Nanobody design against the tRNA-binding domain of phenylalanine-tRNA ligase

A methionine on a strand, with leucines for company, marks this site on the tRNA-binding domain of the phenylalanine-tRNA ligase beta subunit from Parasynechococcus marenigrum. The site also takes in a piece of helix and an acidic loop. Nothing here is measured in a lab: structures are predicted, and each effect is judged from the computed interface.

Target sequence: SARAKGVVVGFVKDREKHPNADKLSVCQVDIGSEESIQIVCGAKNVRAGLHVPVAMVGAELPAVNLTIKSGELRGVSSNGMICSLSELGLATESDGIAELDALTDELPALGAPVA

Starting nanobody (VHH): QLQLVESGGGLVQAGGSMRLSCAASRNVSVYYVGWHRQAPGKQRELVAKILYSRTEYADSVKGRFTISRDNTKNTVYLQMNSLKVEDTAVYYCAAELDHYPIDYWGQGTQVTVSS

Here is the predicted structure of the unmutated complex.
């Protein structure tokens, strides 16, 4: 089966409640570039300080049949997707986004490929 | 481009049974897939949804309706037993990711329960 492409290590610098949806967060995510990217995320476990897998714009995620695009989610700009292991095809089930800090002692650099 | 197609609706007498099917055009194993219904003049309400082994039912259908899925066929079923006139509605299949605010909806199938 096809592998996810365009997924990198990111760091959640900031998390705020989404202005238009109670279950969504607006996150500022550092992927090793000069400026953070804004990502809307619906996971209950998203919080500042996490290292997470980030599907960048243009990423292909076969497990969920998505190519990630820049756009608005409930009226707020989102330029990526923070992923769970199941969404990356790395697990059959998952609960929430992957917290890379809990999965490895050897985190790759920000922006490095995940899997 | 995930497409959902409902089938199995129609006319049934109160006390009867009916099975709805929702066929997905692609793998939906990592999506919550479920059924919502809308009766004339009322708001759309969740009936049942399933992700992995996790199920959720509206109180009004517990014990009478059962949701199940066959991932080999990309199909989710709603078995409706002991039908009541109050169950009359258009039933919509929906798929949504748990962590990312994207959803897909079918066009709906009419269920009419006659006394």
């Amino acid at each position: 089966s096809a592998r996810a492409k365009g997924v990198v290590v990111g760091f959640v610098k900031d998390r705020e409640k989404h202005p238009n949806a109670d279950k969504l967060s607006v996150c500022q995510v550092d992927i090793g570039s000069e400026e953070s990217i804004q990502i809307v995320c619906g996971a209950k476990n998203v919080r500042a300080g996490l290292h997470v897998p980030v599907a960048m714009v243009g990423a292909e995620l076969p497990a969920v049949n998505l190519t990630i695009k820049s756009g608005e989610l409930r009226g707020v700009s989102s330029n990526g997707m923070i992923c769970s292991l199941s969404e990356l095809g790395l697990a059959t089930e998952s609960d929430g986004i992957a917290e890379l800090d809990a999965l490895t002692d050897e985190l790759p650099a920000l922006g490095a490929p995940v899997a | 481009q995930l497409q959902l197609v409902e089938s199995g609706g129609g006319l049934v007498q109160a006390g009867g049974s009916m099975r709805l099917s929702c066929a997905a055009s692609r793998n939906v194993s990592v999506y919550y897939v479920g059924w919502h219904r809308q009766a004339p003049g009322k708001q759309r309400e969740l009936v049942a949804k399933i992700l992995y082994s996790r199920t959720e039912y509206a109180d009004s259908v517990k014990g009478r309706f059962t949701i199940s899925r066959d991932n080999t066929k990309n199909t989710v079923y709603l078995q409706m037993n002991s039908l009541k006139v109050e169950d009359t509605a258009v039933y919509y299949c929906a798929a949504e990711l748990d962590h990312y605010p994207i959803d897909y909806w079918g066009q709906g199938t009419q269920v009419t329960v006659s006394s």

Numbering is sequential along each chain and follows no antibody scheme. In the starting CDR3, Y100 lies against target M81, L66 and L73, and P101 against target L24 and L73. Binder H99 pairs its backbone with that of target G42, while D98 sits near a like charge, target D95. CDR1 covers target V64, N65 and S86, and CDR2 reaches target S86 and E93. Each variant is made from the best design so far, the incumbent, and compared with it.

R26H in CDR1, together with Y104I in CDR3, scores about level with the starting design, which stays the incumbent. Histidine rests on target N65 as arginine does, and isoleucine gives up only a glancing contact with target L66. Neither original side chain seems to contribute anything special.

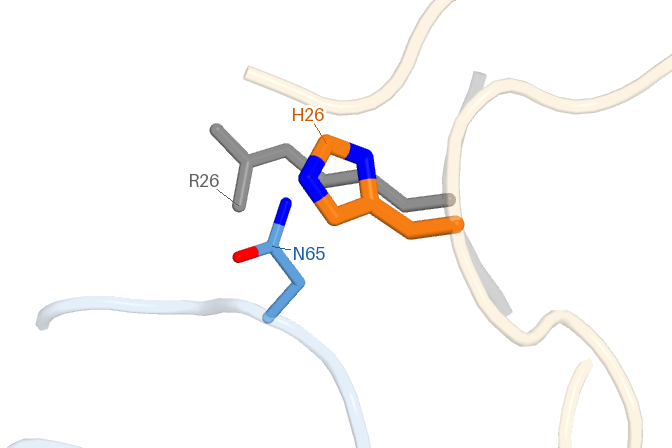
R26H beside target N65, with the old side chain in gray, the new one in orange and the target in blue. Each close-up shows one of several predicted models, with close polar atoms joined by dashes; the text counts only contacts that most of the models share.

V30L in CDR1 is a predicted gain and is carried forward. Valine touches target V64 and S86, and leucine keeps both while also reaching target A63. The extra carbon probably lets it cover more of this small nonpolar stretch of loop.

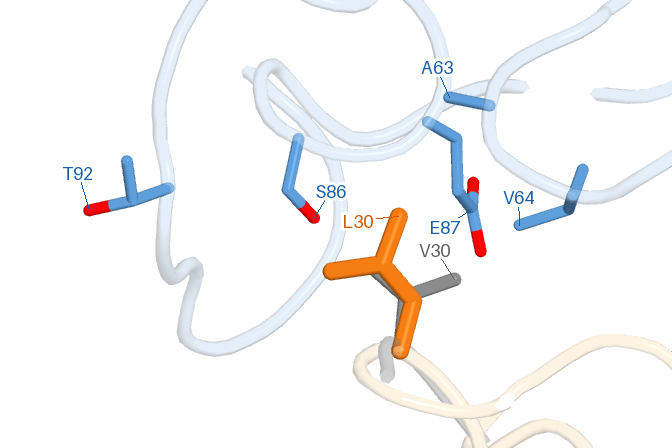
V30L among target A63, V64, S86, E87 and T92.

The CDR3 pair D98K and Y100V scores far below the incumbent. The variant cannot be placed reliably on the target, so it has no contacts to read. Lysine might be expected to suit nearby target D95, whereas valine is much too short to span target L66, L73 and M81 as tyrosine does. Losing the ring is a plausible cause, but the two swaps are not separated.

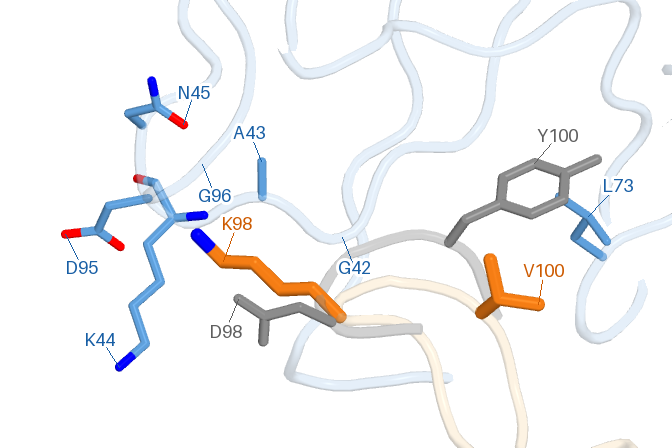
D98K and Y100V laid onto the incumbent's pose, near target G42, A43, L73 and D95.

With L30D, the nanobody is expected to be a much weaker binder. Aspartate still touches target V64 and forms a hydrogen bond to target S86, but it loses target A63. The new bond apparently cannot repay the cost of putting a charge against nonpolar surface. Binder D98 also moves away from target D95, without rescuing the variant.

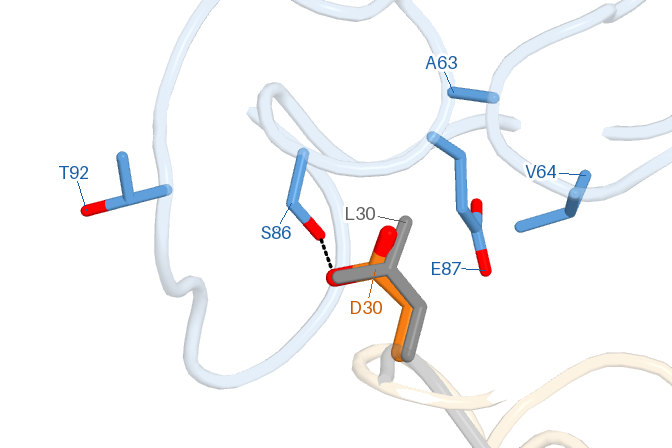
L30D with target A63, V64, S86, E87 and T92.

Combining H99T and P101G in CDR3 brings a large predicted loss. In the incumbent, H99 bonds to the backbone of target G42 and to target E87 while touching A43 and I97, and P101 leans on target L24 and L73. No dependable binding mode emerges for the variant. Glycine removes a nonpolar ring and may loosen the loop, though this pair alone cannot show which swap is responsible.

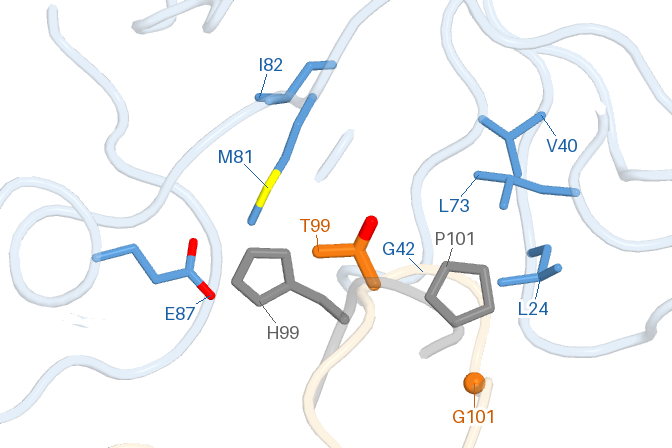
H99T and P101G overlaid on the incumbent's pose, with target L24, G42, L73 and E87.

Y31A in CDR1 scores far below the incumbent. Tyrosine both lies against target V64 and hydrogen-bonds to its backbone, and a methyl group can hardly stand in for either contact. This single swap leaves the nanobody's placement uncertain, which suggests that Y31 anchors CDR1.

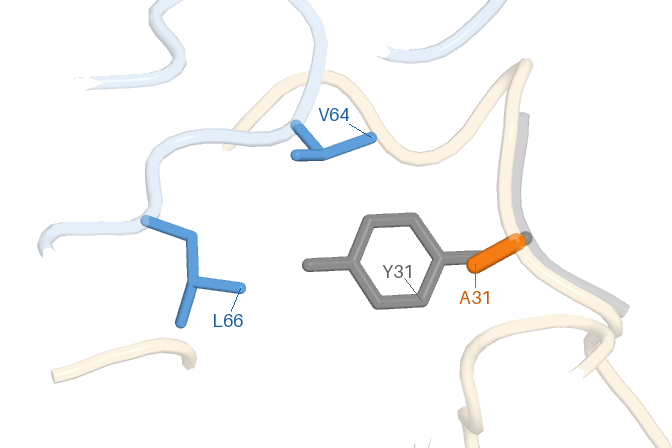
Y31A next to target V64 and L66.

E96G in CDR3 is a predicted loss. Neither residue holds a steady contact with the target, so the effect looks indirect, perhaps through a more flexible loop. Binder H99 loses its backbone bond and packing with target G42, and binder K49 comes close to the like-charged target K23. Y100 picks up target I68 and a bond to the backbone of target K69, apparently too little to compensate.

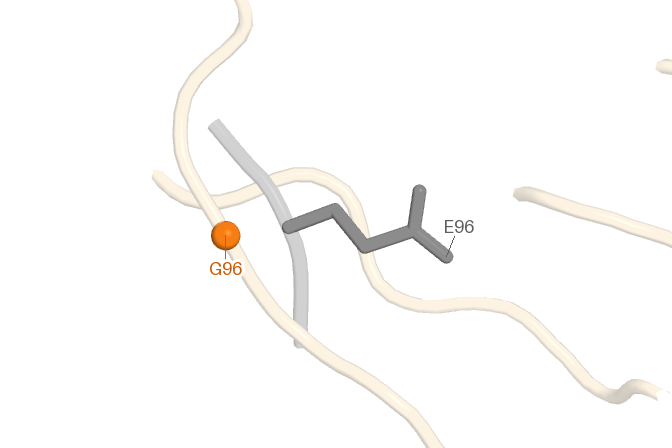
E96G, with no target residue close enough to be drawn.

The double swap Y100V and P101V is expected to make a much weaker binder. The prediction settles on no trustworthy pose. The original rings cover target L24, L66, L73 and M81 between them, and two valines offer less reach and different backbone preferences. Being nonpolar does not seem to be enough on this patch.

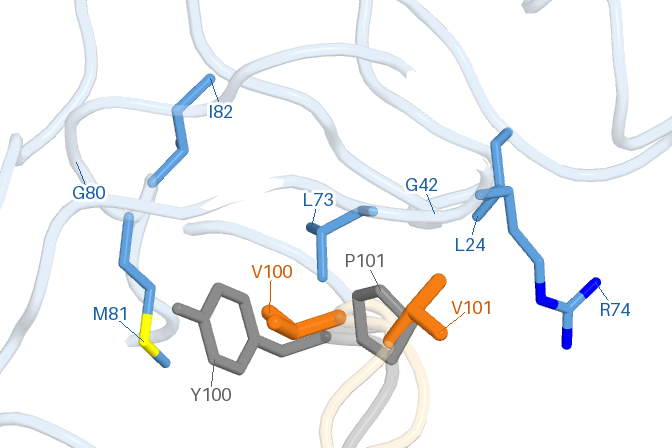
Y100V and P101V with target L24, L73, R74 and M81.

R26I in CDR1 with Y52N in CDR2 scores below the incumbent. Isoleucine keeps the contact with target N65. Y52 lies along target E93 and bonds to the backbone of target S94, whereas the shorter asparagine only grazes E93. The contacts point to position 52 as the likelier cause, although neither swap is tested alone.

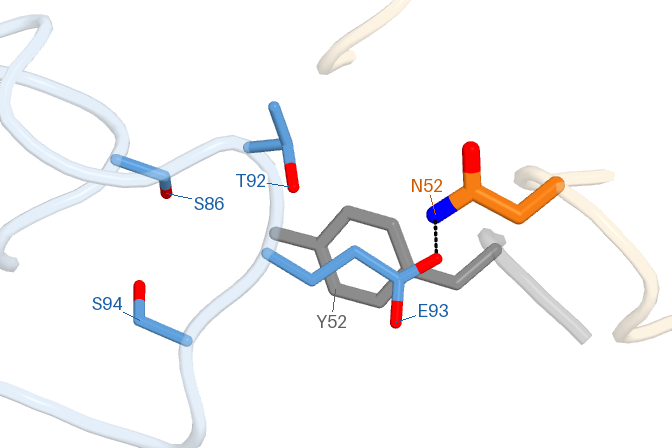
Y52N facing target S86, T92, E93 and S94.

A large predicted loss follows from L97N and H99Q, both in CDR3. The variant has no reliable placement. Asparagine puts a polar group where leucine rests on target V64, and glutamine puts a flexible chain where the histidine ring bonds to target E87. Either change, or both, could be to blame.

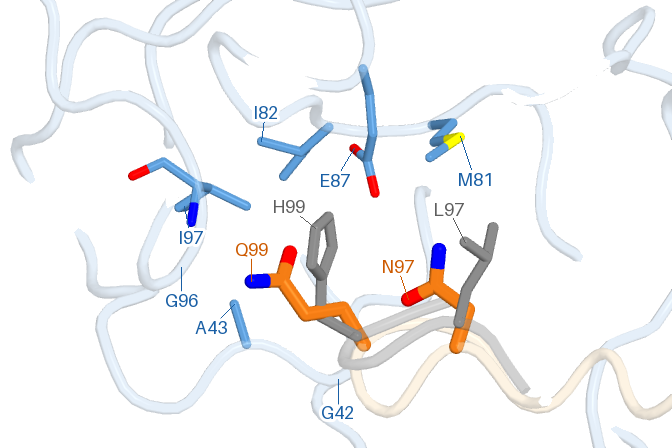
L97N and H99Q laid onto the incumbent's pose, with target G42, A43, E87 and I97.

H99Y is expected to be a weaker binder than the incumbent. Tyrosine preserves the backbone pairing with target G42, touches target A43, S84 and G96, and bonds to the backbones of target S94 and G96. It gives up the hydrogen bond to target E87 and the packing against target I97 and G42. Those lost contacts may be worth more than the ones the longer ring finds.

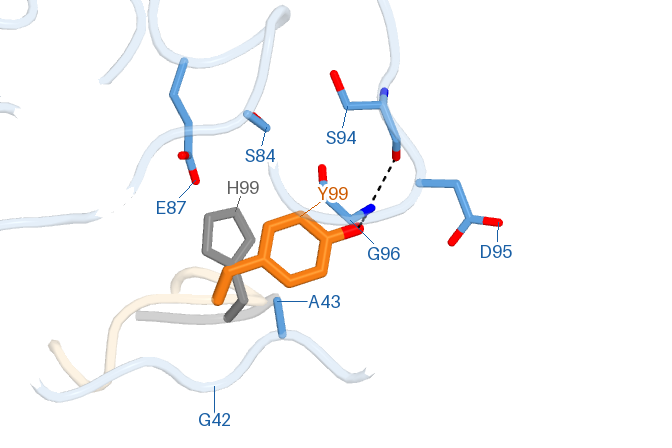
H99Y among target G42, A43, S84, E87, S94 and G96.

Together, H99N and P101V score far below the incumbent. Without a credible pose, there is no telling whether asparagine could keep the bond to target E87, or valine the contacts with target L24 and L73. Every variant so far that replaces P101 has fared badly, but each has carried another swap too.

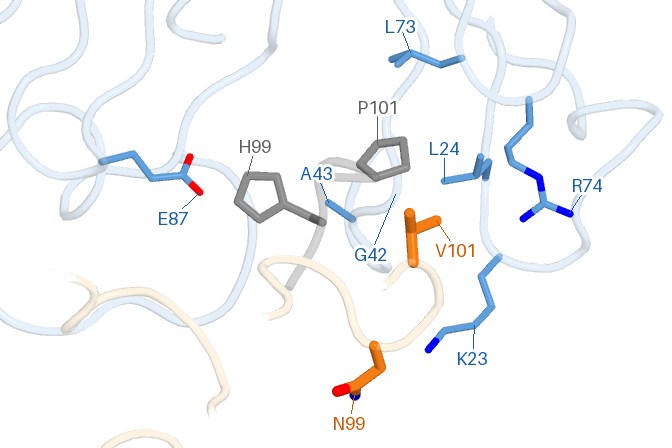
H99N and P101V overlaid on the incumbent's pose, with target L24, G42, L73 and E87.

The CDR1 pair R26S and Y31V gives a large predicted loss. Again the nanobody's position is left unresolved. Valine is nonpolar but has neither the reach of tyrosine nor a hydroxyl for the backbone of target V64. Given the result for Y31A, position 31 is the likelier cause, though a cost from serine near target N65 cannot be excluded.

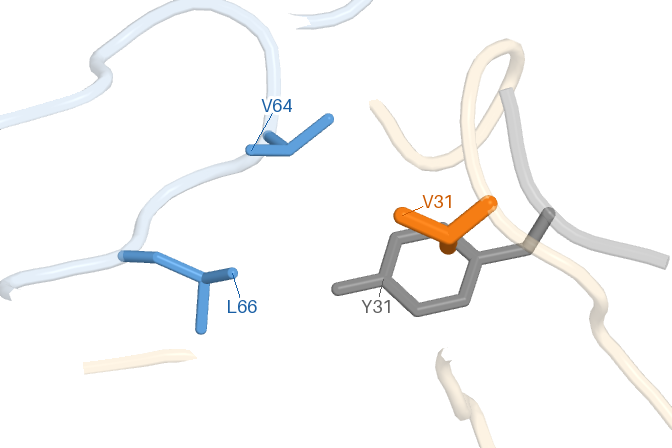
Y31V beside target V64 and L66.

Y100M scores below the incumbent. Methionine keeps the contact with target M81 but lets go of target L66 and L73. A slim, flexible chain seems to serve only part of a patch that a broad aromatic ring can bridge.

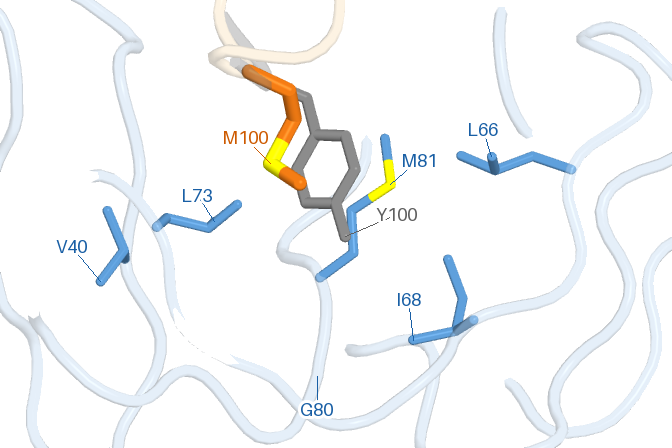
Y100M with target V40, L66, I68, L73 and M81.

P101M is a large predicted loss. Methionine still touches target L24 and L73 and adds target R74, so its own contacts do not explain the result. Its neighbour Y100, however, leaves target L73 for target I68 and the backbone of K69. Proline restricts the backbone, and its role may be to hold the loop in a shape that seats Y100.

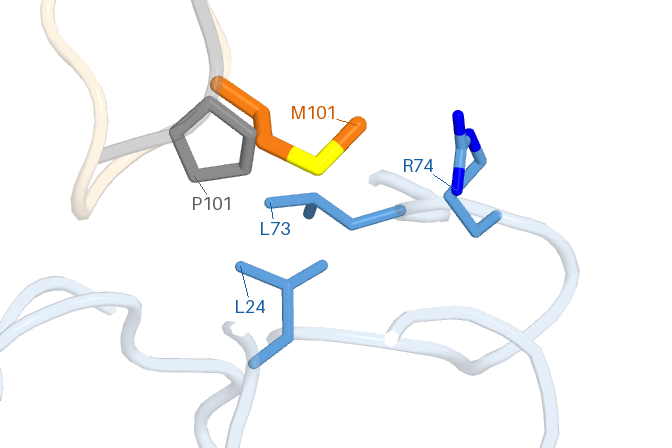
P101M against target L24, L73 and R74.

With P101W, the design is expected to bind much more weakly. Tryptophan touches target G71 and L73 but not L24. Binder Y100 again loses target L73, and H99 loses its backbone bond to target G42. The bulky ring appears to disturb the loop around it, which supports a structural role for proline.

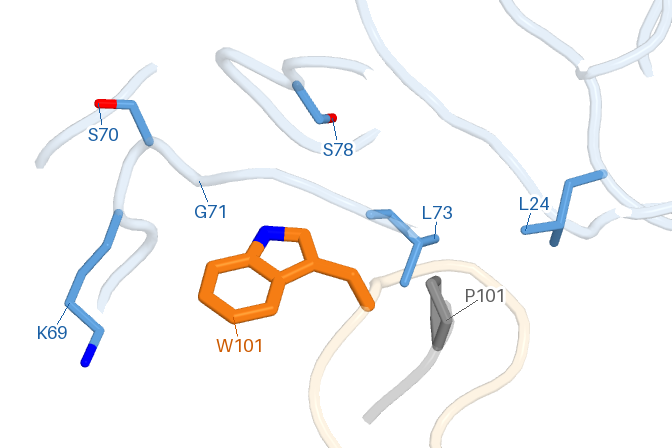
P101W with target L24, K69, G71 and L73.

H99T on its own scores above the incumbent and takes its place. Threonine keeps the backbone pairing with target G42, the hydrogen bond to target E87 and the contact with target I97, and it now packs against E87 and G96 instead of G42 and A43. A compact side chain with a hydroxyl seems to fit this spot well. Binder D98 also moves away from target D95, but several losing variants share that change. The earlier failure of H99T with P101G now points to the glycine, or to the combination.

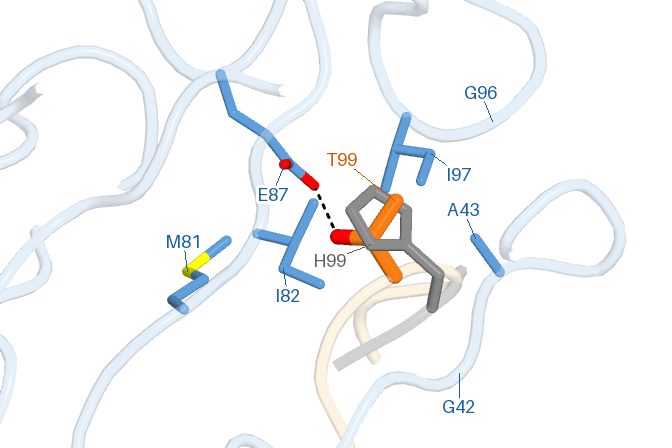
H99T among target G42, A43, I82, E87, G96 and I97.

D98E and I102F, both in CDR3, give a predicted gain and are carried forward. Where D98 only brushes target G42 and A43, the longer glutamate bonds to the backbone of target G96, despite lying near target D95. Phenylalanine rests on target L73, whereas isoleucine touches target L66. Elsewhere, binder E96 forms a salt bridge with target R74, Y52 bonds to target S86, and T99 trades its contact with target G96 for a bond to the backbone of target I82. The interface seems to settle more closely as a whole, and neither swap can be credited alone.

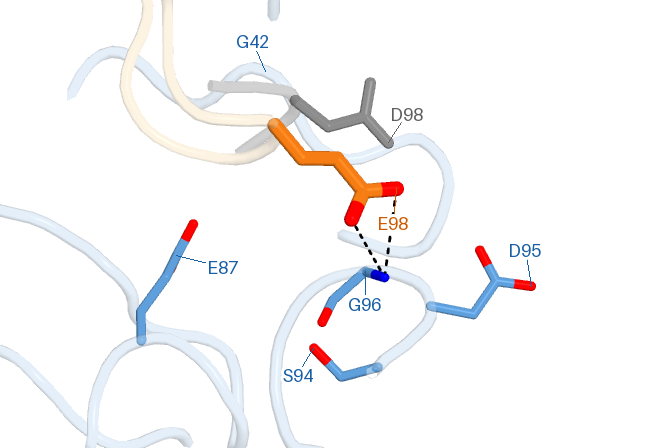
D98E near target G42, E87, S94, D95 and G96.

E56D in CDR2 with F102Q in CDR3 leaves the prediction essentially unchanged, and the incumbent stays. Aspartate drops a faint contact with target K23, and glutamine only skims target L66 and L73. Unless the swaps offset each other, an aromatic ring at position 102 appears dispensable.

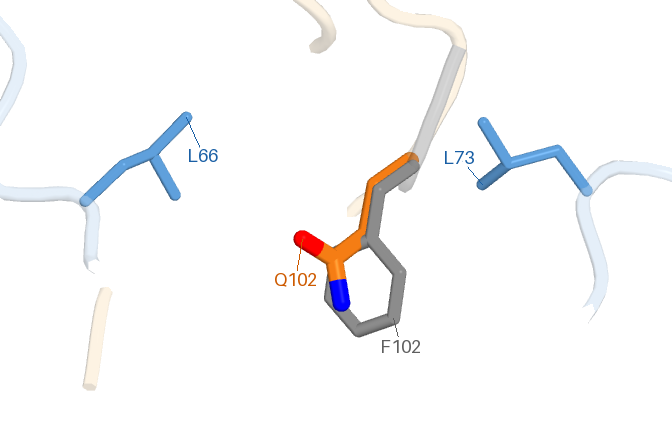
F102Q beside target L66 and L73.

The best design overall carries V30L, D98E, H99T and I102F. It scores far above the starting nanobody, and its interface is predicted with confidence.

Final sequence: QLQLVESGGGLVQAGGSMRLSCAASRNVSLYYVGWHRQAPGKQRELVAKILYSRTEYADSVKGRFTISRDNTKNTVYLQMNSLKVEDTAVYYCAAELETYPFDYWGQGTQVTVSS

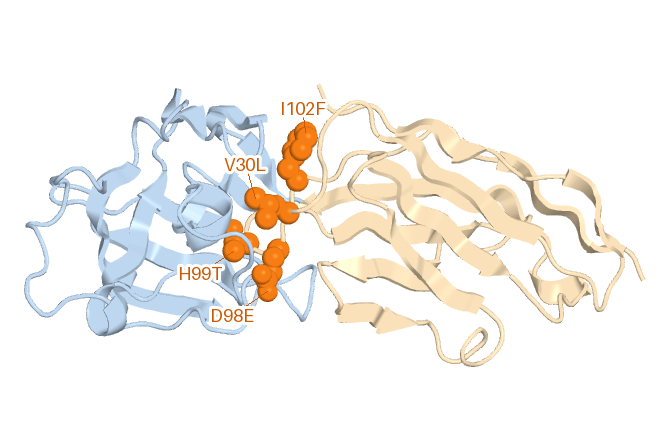
The whole final complex, with the target in pale blue, the binder in pale orange and the side chains that differ from the start as orange spheres.

The predictions favor a binder built around CDR3 positions 99 to 101. Position 99 should pair its backbone with target G42 and offer a hydrogen bond to target E87, and threonine does best among the residues tried. Position 100 wants a broad ring such as tyrosine across target L66, L73 and M81. Position 101 wants proline against target L24 and L73, probably for loop shape as much as for contact. In CDR1, leucine at 30 suits target A63 and V64, and tyrosine at 31 reaches the backbone of target V64.

Around that core, the favored design keeps Y52 against target S86, E93 and S94, L97 on target V64, and E98 bonded to target G96. Its modelled salt bridges join binder E96 and D103 to target R74, and binder R54 to target D95. Binder positions 26, 56, 102 and 104 look more tolerant, on the evidence of paired swaps. The predictions argue against a negative charge at 30, small side chains at 31 or 100, glycine at 96, tyrosine at 99 and every replacement tried for P101. Extra contacts are a poor trade when they pull CDR3 off target G42, E87 or L73.